Worked Problems in Binding an AraC-Type HTH Domain from Zobellia

The target is an AraC-type helix-turn-helix domain from Zobellia, a family of DNA-binding proteins that regulate transcription. The binder is an antibody Fv, with one heavy and one light variable domain. The structures and binding outcomes described here are all computed; none has been measured.

Target sequence: MLSPSEIMVTSPDQEFLNRVIELLEMNIMDAKFNAESLTSALSMSRSAVYNKFKEYTGLSTGEFIRRFRLKRAKQLLETTDLTVKEILYMSGSNTASYFTKCFKKVYGELPKEYQASRRQEDKATKEALL
Starting design: VH: DVQLQESGPSLVKPSQTLSLTCSVTGDSIKNFFWSWIRKFPGNRLEYMGYVTFSGSAKYNPSLKSRISITRDTSKNQYYLDLNSVTTEDTATYYCANILLYYWGQGTLVTVSA VL: DIVLTQSPATLSVTPGNSVSLSCRASQSVSDLLHWYQQKSHESPRLLIKYATTLVSGIPSRFSGSGSGTDFTLSINSVETEDFGMYFCQQLGQFPWTFGGGTKLEIK

Folding the sequences together gives this model.
Amino acid sequence: MLSPSEIMVTSPDQEFLNRVIELLEMNIMDAKFNAESLTSALSMSRSAVYNKFKEYTGLSTGEFIRRFRLKRAKQLLETTDLTVKEILYMSGSNTASYFTKCFKKVYGELPKEYQASRRQEDKATKEALL
Amino acid sequence: DVQLQESGPSLVKPSQTLSLTCSVTGDSIKNFFWSWIRKFPGNRLEYMGYVTFSGSAKYNPSLKSRISITRDTSKNQYYLDLNSVTTEDTATYYCANILLYYWGQGTLVTVSA
Amino acid sequence: DIVLTQSPATLSVTPGNSVSLSCRASQSVSDLLHWYQQKSHESPRLLIKYATTLVSGIPSRFSGSGSGTDFTLSINSVETEDFGMYFCQQLGQFPWTFGGGTKLEIK
């Protein structure tokens, strides 16, 4: 989740979520950066972090990180011609097969299909503006 | 084609801040991650850090709090600031995309009294 | 930090002969290793990405092999434009480090 429009924040503690997003962006390419890493970087107790994630997002810390990585990968597919391997690297994602399965489950298309359809829509939009 | 060009002073005095600009053409910098790398005399390369989609940055721990990498998407530029330089910071500084597929031509910065 | 050790430091070769350049990592980096060429007064140029993948536009006489800790850049039938410095870089663990380089020079 990279943009504010895709996170529903219902409380005044926007500072927590902003800090989480900052830490995830700084460490996104480190595939070993996990829920424990994030909890440690926040300098909060495990239960405090868990409670804030459950309250603000309804997700576990690990599930939030996984979805953040998927959202970053989607953004890269929309804006670049990078290969799936490069996208996995830049998003710190799991193996190609797991990534492809999760991406299709969340976004309805295979990553390469998504990339191709976004490139075609961008081209059509540019031509229409002429 | 993406092109990167470094600019800034070629001579900086010890204890000052080294400030460089990377101008990017051929793509918007908001769409990718961007890097600074330096090459010391004697051919040693050091990855200094990068700036992300949101403008957050990650730095090589060897540079600690001396380094800052920022960007201005309206100018399509990103920046390096290296504080409290010494003669050991004399190097050729390169900007590059994060995957290091596109490099600038490099700019030599000499730190000398 | 992961240390990359390149050998030899200097490699003298007669054009037309083939050479191999070694890069060894202090711990496994899987296939997350790139090879760069840098000629005098130029920026580094990416030759091989992810240990074995030849970059588009790079001559096919260049190839890469290896995984984990031991990597090799091979140049089949060296040409005069191939002389210069060669660096490996690991992308397995930040900070992403470079090897000390191998200078390829005419014999």

Residues are numbered sequentially along each chain. In the starting design, the heavy chain covers a helical patch and the loop beside it. Its Phe32 and Phe53 rest on target residues around Leu76, Tyr50 and Thr52 reach Met26, Met29 and Glu25, and Leu99 and Tyr101 meet the helix containing Glu86 and Met90. The light chain holds the other side of that helix: Asp31 forms a salt bridge with target Lys85, Lys49 forms one with target Glu86, and Leu91 and Trp96 sit against target Tyr89. Each candidate below changes the best design so far, and a mutation is kept only if predicted binding improves.

What happens when a greasy aromatic in CDR-H1 becomes a small polar residue, heavy p.Phe32Asn?

Result: Predicted binding is weaker, and the mutation is dropped. Phe32 packs against target Leu76, Thr80, Leu82 and Met90, whereas the model with Asn32 gives no reliable placement. Asn probably cannot replace the lost hydrophobic surface.

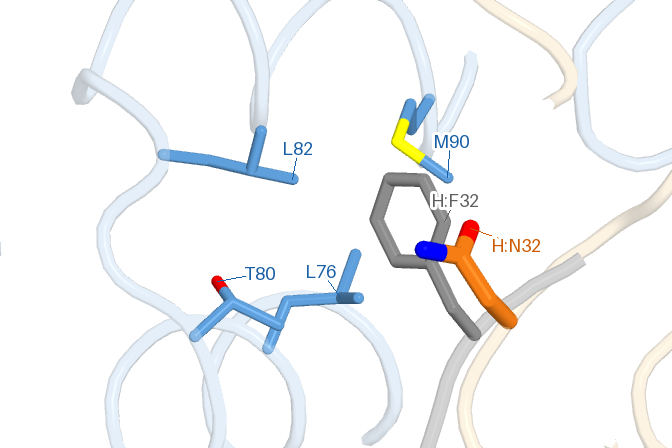
Close-up of heavy p.Phe32Asn, with the old side chain gray, the new one orange and the target's Leu76, Thr80, Leu82 and Met90 blue. The close-ups each come from a single predicted structure, whose polar contacts are dashed; some don't hold up in repeat predictions, and the text doesn't count them.

In CDR-L2, can an acid stand in for an aromatic, as in light p.Tyr50Asp?

Result: This candidate is predicted to bind worse, so Tyr50 stays. Tyr50 lies over target Lys85 and Glu86; with Asp50 the interface can't be modelled with confidence. A likely reason is that Asp is too small to supply the same packing surface.

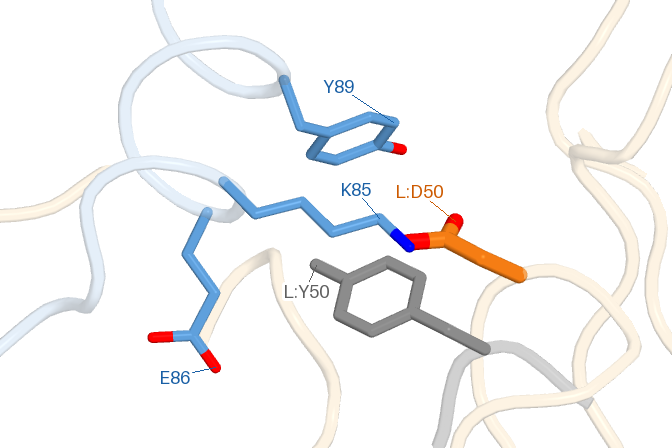
Close-up of light p.Tyr50Asp, with the target's Lys85, Glu86 and Tyr89 drawn.

Heavy Ala57 sits at the edge of CDR-H2. What does a longer, negatively charged side chain do there, in heavy p.Ala57Glu?

Result: Predicted binding is weaker, and Ala57 is retained. It makes only marginal contact with target Met26, and the Glu57 model offers no dependable contacts to compare. Target Glu22 and Glu25 are close to this part of the loop, so added negative charge may be unwelcome.

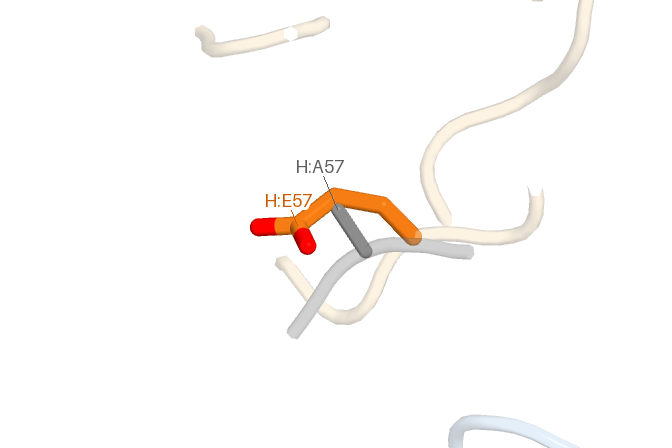
Close-up of heavy p.Ala57Glu, where no target residue is close enough to be drawn.

What if an aromatic in CDR-L3 is exchanged for a smaller aliphatic residue, light p.Phe94Leu?

Result: The candidate is predicted to bind better and becomes the best design so far. Neither Phe94 nor Leu94 has a lasting contact with the target, and heavy Ser54 even loses a side-chain hydrogen bond to target Glu25. The contacts don't explain the gain.

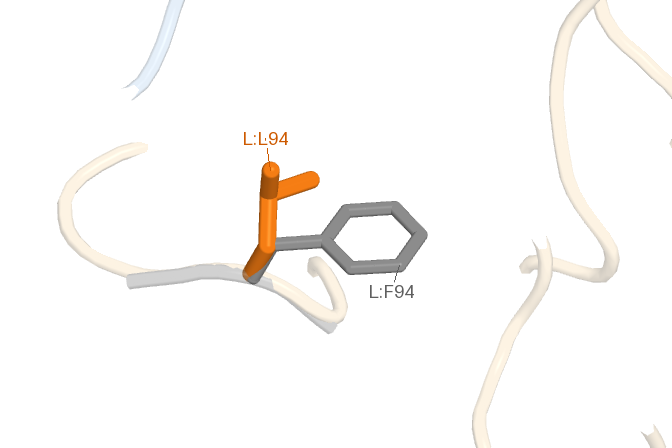
Close-up of light p.Phe94Leu, where no target residue is close enough to be drawn.

Also in CDR-L3, how does one hydrophobic side chain compare with another of similar size, in light p.Leu91Met?

Result: Predicted binding is stronger, and Met91 is carried forward. Both residues pack on target Tyr89 and hydrogen-bond to it through their own backbone. Since the listed contacts are the same, they leave the improvement unexplained.

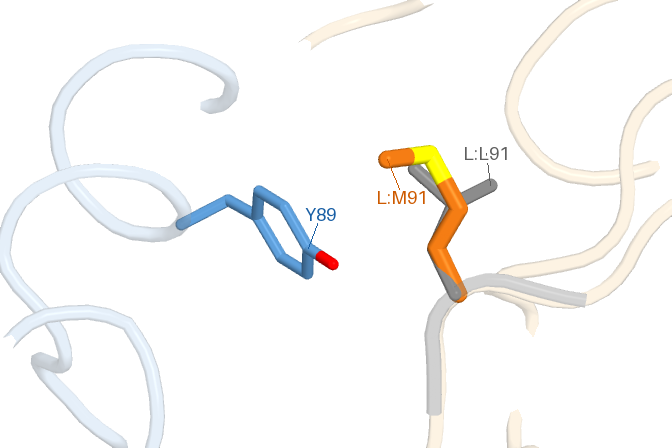
Close-up of light p.Leu91Met, with the target's Tyr89 drawn.

Can a large aromatic find a use in CDR-H2, where a small serine now sits, with heavy p.Ser56Trp?

Result: Predicted binding is essentially unchanged, so the best design so far keeps Ser56. The serine only grazes target Glu22, Glu25 and Met26, while Trp56 packs on Glu22 and Met26, and neighboring Ser54 regains its side-chain hydrogen bond to Glu25. These extra contacts bring no clear predicted benefit by themselves.

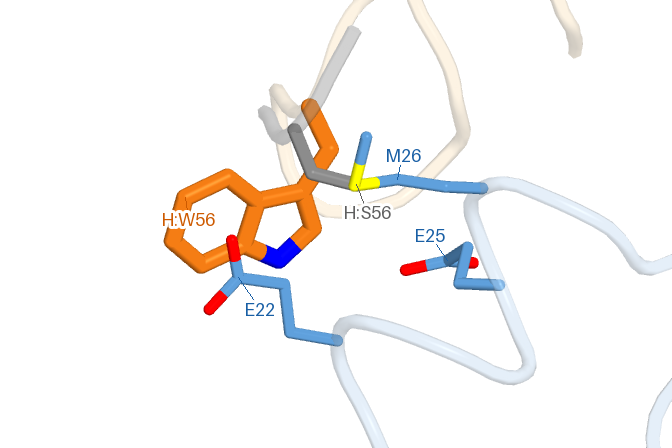
Close-up of heavy p.Ser56Trp, with the target's Glu22, Glu25 and Met26 drawn.

What follows from placing a positive charge at the CDR-H2 position held by an aromatic, in heavy p.Phe53Arg?

Result: The candidate is predicted to bind far worse and is set aside. Phe53 packs on target Arg72 and Leu76, but no trustworthy arrangement emerges for Arg53. Repulsion between this new charge and target Arg72 is a plausible cause.

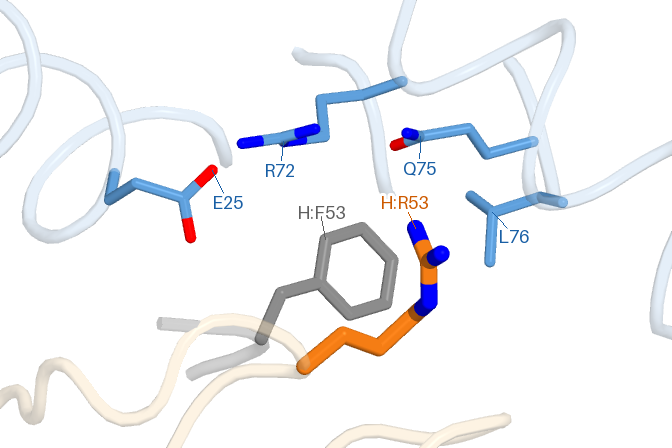
Close-up of heavy p.Phe53Arg, with the variant laid onto the earlier design's pose and the target's Glu25, Arg72, Gln75 and Leu76 drawn.

In CDR-L1, how much depends on a single negative charge? The mutation is light p.Asp31Ser.

Result: Predicted binding is much weaker, and Asp31 remains. It forms a salt bridge with target Lys85, and the Ser31 model is too uncertain to show what replaces it. Serine is uncharged and cannot form that salt bridge, which probably accounts for much of the loss.

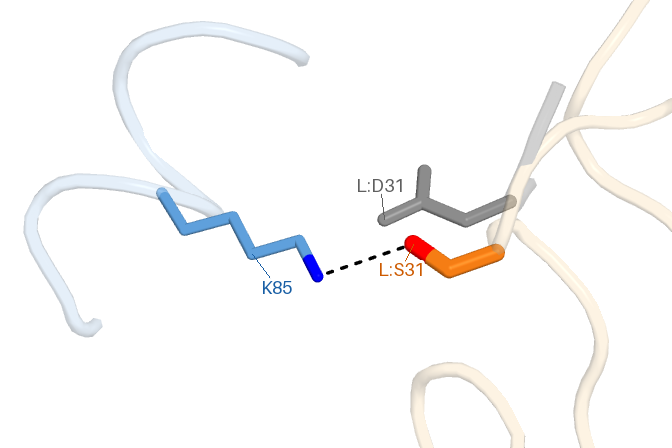
Close-up of light p.Asp31Ser, with the target's Lys85 drawn.

Heavy Thr52, in CDR-H2, lies near an acidic target residue. Does a long basic side chain suit the spot, in heavy p.Thr52Arg?

Result: This candidate is predicted to bind far worse, and Thr52 is kept. Thr52 packs on target Glu25, while Arg52 has no confidently modelled position. Opposite charges alone would suggest a benefit, so the greater bulk of Arg may be the problem, though the model cannot confirm it.

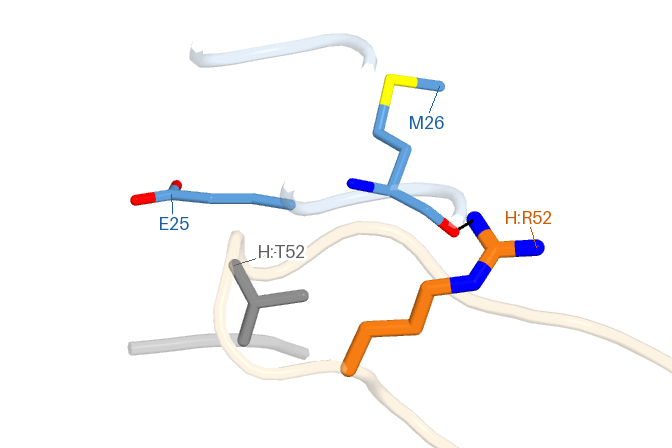
Close-up of heavy p.Thr52Arg, with the target's Glu25 and Met26 drawn.

What if three heavy-chain positions in CDR-H1 and CDR-H2 change together, as p.Phe32Asn + p.Phe53Tyr + p.Ser56Trp?

Result: Predicted binding is stronger, and all three mutations enter the best design so far. Asn32 gives up the packing of Phe32 on Leu76, Thr80, Leu82 and Met90, keeping only a slight touch on target Arg72. Tyr53 still packs on Arg72 and exchanges Leu76 for Glu25. Trp56 packs on Glu22 and Met26, and Ser54 regains its side-chain hydrogen bond to Glu25. The new aromatic contacts may offset what position 32 loses, but the gain belongs to the group: Asn32 alone was predicted to be worse, Trp56 alone neutral, and Tyr53 has no test of its own.

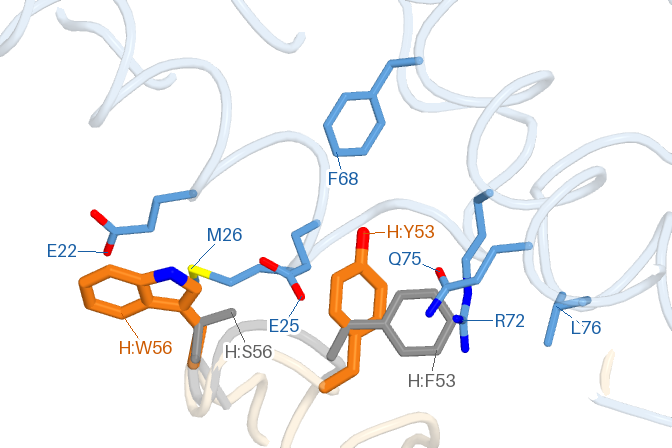
Close-up of heavy p.Phe53Tyr and p.Ser56Trp, with the target's Glu22, Glu25, Met26, Phe68, Arg72, Gln75 and Leu76 drawn.

What do three more heavy-chain changes do, one in CDR-H1 and two in CDR-H2: p.Phe33Tyr + p.Tyr50Ile + p.Ala57Val?

Result: Predicted binding is far weaker, and none of the three is kept. Tyr33 retains packing on target Ile28 and Met29, adds Met90, and hydrogen-bonds to Arg72 and to the backbone of Met90. Ile50 still packs on Met29 but loses the side-chain hydrogen bond that Tyr50 makes to the backbone of Met26. Val57 has no steady contact, and Thr52, Tyr53 and the backbone of Ser54 all lose contacts with Glu25. Ile has no polar group to replace the tyrosine hydroxyl, which may contribute, but the mutations cannot be judged separately.

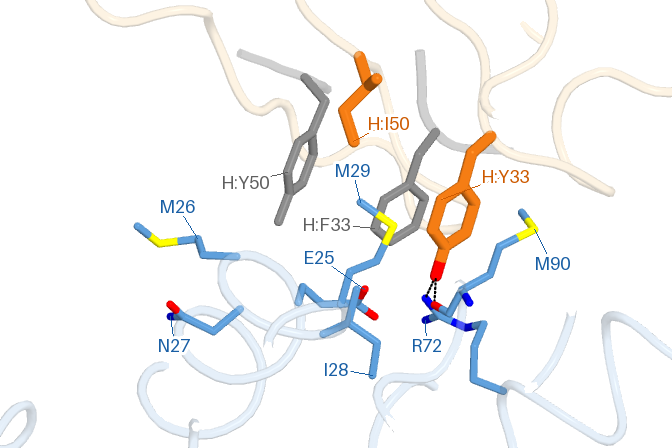
Close-up of heavy p.Phe33Tyr and p.Tyr50Ile, with the target's Glu25, Met26, Asn27, Ile28, Met29, Arg72 and Met90 drawn.

In CDR-L3, can a smaller aromatic replace tryptophan, in light p.Trp96Phe?

Result: The candidate is predicted to bind worse, so Trp96 stays. Both side chains pack on target Met29 and Tyr89, but only Trp96 also hydrogen-bonds to Tyr89. Phe lacks the polar N-H group of Trp, a likely reason for the loss. On the heavy chain, Asn31 and Phe33 gain packing on Thr79 and Met90, while Tyr50, Thr52 and Ser54 lose contacts with Met26 or Glu25.

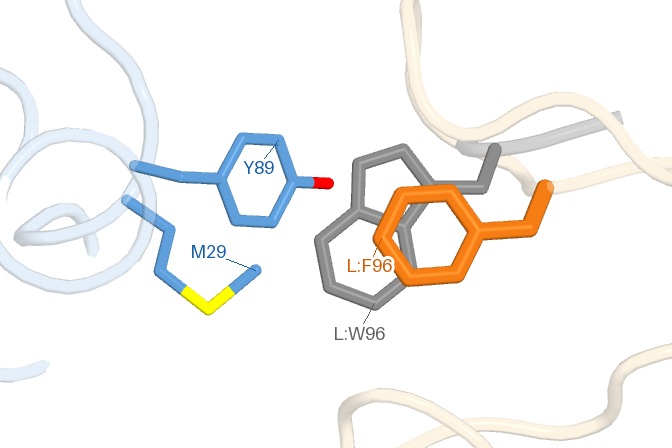
Close-up of light p.Trp96Phe, with the target's Met29 and Tyr89 drawn.

How does the interface respond to changes in three loops at once: heavy p.Phe33Ala + heavy p.Leu99Phe + light p.Tyr50Arg?

Result: Predicted binding is far weaker, and the three are discarded. Beforehand, Phe33 packs on target Ile28 and Met29, Leu99 on Leu82, Glu86, Tyr89 and Met90, and light Tyr50 on Lys85 and Glu86. Afterward, none of these positions can be placed reliably. Ala33 and Arg50 both remove aromatic surface, which may hurt, but the share owed to each mutation is unknown.

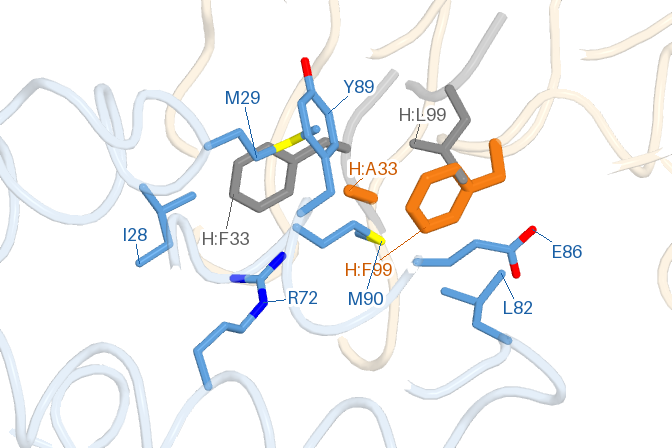
Close-up of heavy p.Leu99Phe and p.Phe33Ala, with the target's Ile28, Met29, Arg72, Leu82, Glu86, Tyr89 and Met90 drawn.

What happens if a CDR-H3 tyrosine loses its whole side chain, in heavy p.Tyr101Gly?

Result: Predicted binding is stronger, and Gly101 becomes part of the best design so far. Tyr101 packs on and hydrogen-bonds to target Glu86; Gly101 has no steady contact. The modelled binder also shifts: Phe33 trades Ile28 for Met90, Thr52 leaves Glu25 for Ile28 and Met29, and Tyr50 loses its hydrogen bond to the backbone of Met26. Removing bulk may permit this new placement, though the contacts alone don't prove it.

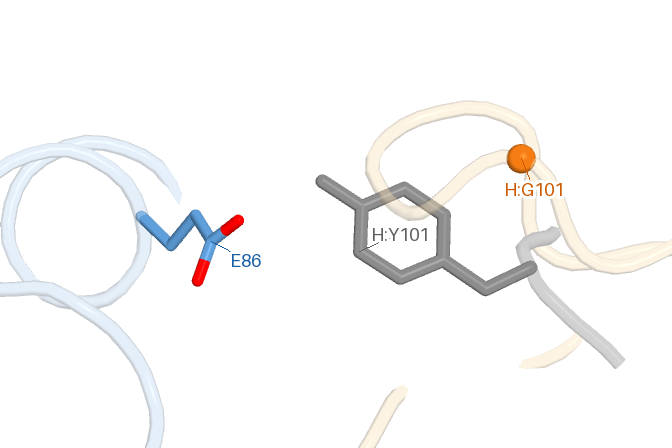
Close-up of heavy p.Tyr101Gly, with the target's Glu86 drawn.

The overall best design therefore carries heavy p.Phe32Asn + p.Phe53Tyr + p.Ser56Trp + p.Tyr101Gly and light p.Leu91Met + p.Phe94Leu. It is predicted to bind far better than the starting design, with moderate confidence in its modelled interface.

Final design: VH: DVQLQESGPSLVKPSQTLSLTCSVTGDSIKNNFWSWIRKFPGNRLEYMGYVTYSGWAKYNPSLKSRISITRDTSKNQYYLDLNSVTTEDTATYYCANILLGYWGQGTLVTVSA VL: DIVLTQSPATLSVTPGNSVSLSCRASQSVSDLLHWYQQKSHESPRLLIKYATTLVSGIPSRFSGSGSGTDFTLSINSVETEDFGMYFCQQMGQLPWTFGGGTKLEIK

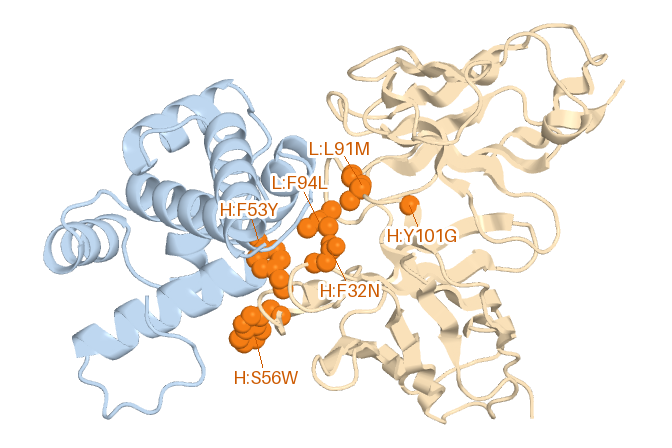
The whole final complex, with the target pale blue, the binder pale orange and the side chains that differ from the start shown as orange spheres.

What does this target want from a binder? On the light chain, the predictions favor an acid at position 31 to pair with target Lys85, and tryptophan rather than phenylalanine at 96, against Met29 and Tyr89. They favor Met91 over Leu91 and Leu94 over Phe94, for reasons the contacts leave open. Tyr50 is best kept: Asp is predicted to be worse, and Arg appears only in a failed group. Lys49, paired with target Glu86, is untested.

On the heavy chain, an aromatic suits position 53 near target Arg72, where Arg is strongly disfavored. Thr52 should not become Arg, and Ala57 should not become Glu. Trp56 is neutral alone but belongs to a successful group, where it packs on Glu22, Glu25 and Met26 in the final model. Asn32 is worse alone yet present in that same group, so its value seems to depend on its surroundings. Gly101 is favored over Tyr101, a reminder that losing a contact can accompany better predicted binding. Phe33, Tyr50 and Leu99 are prudent to keep, but their replacements were tried only in groups, so their individual importance remains uncertain.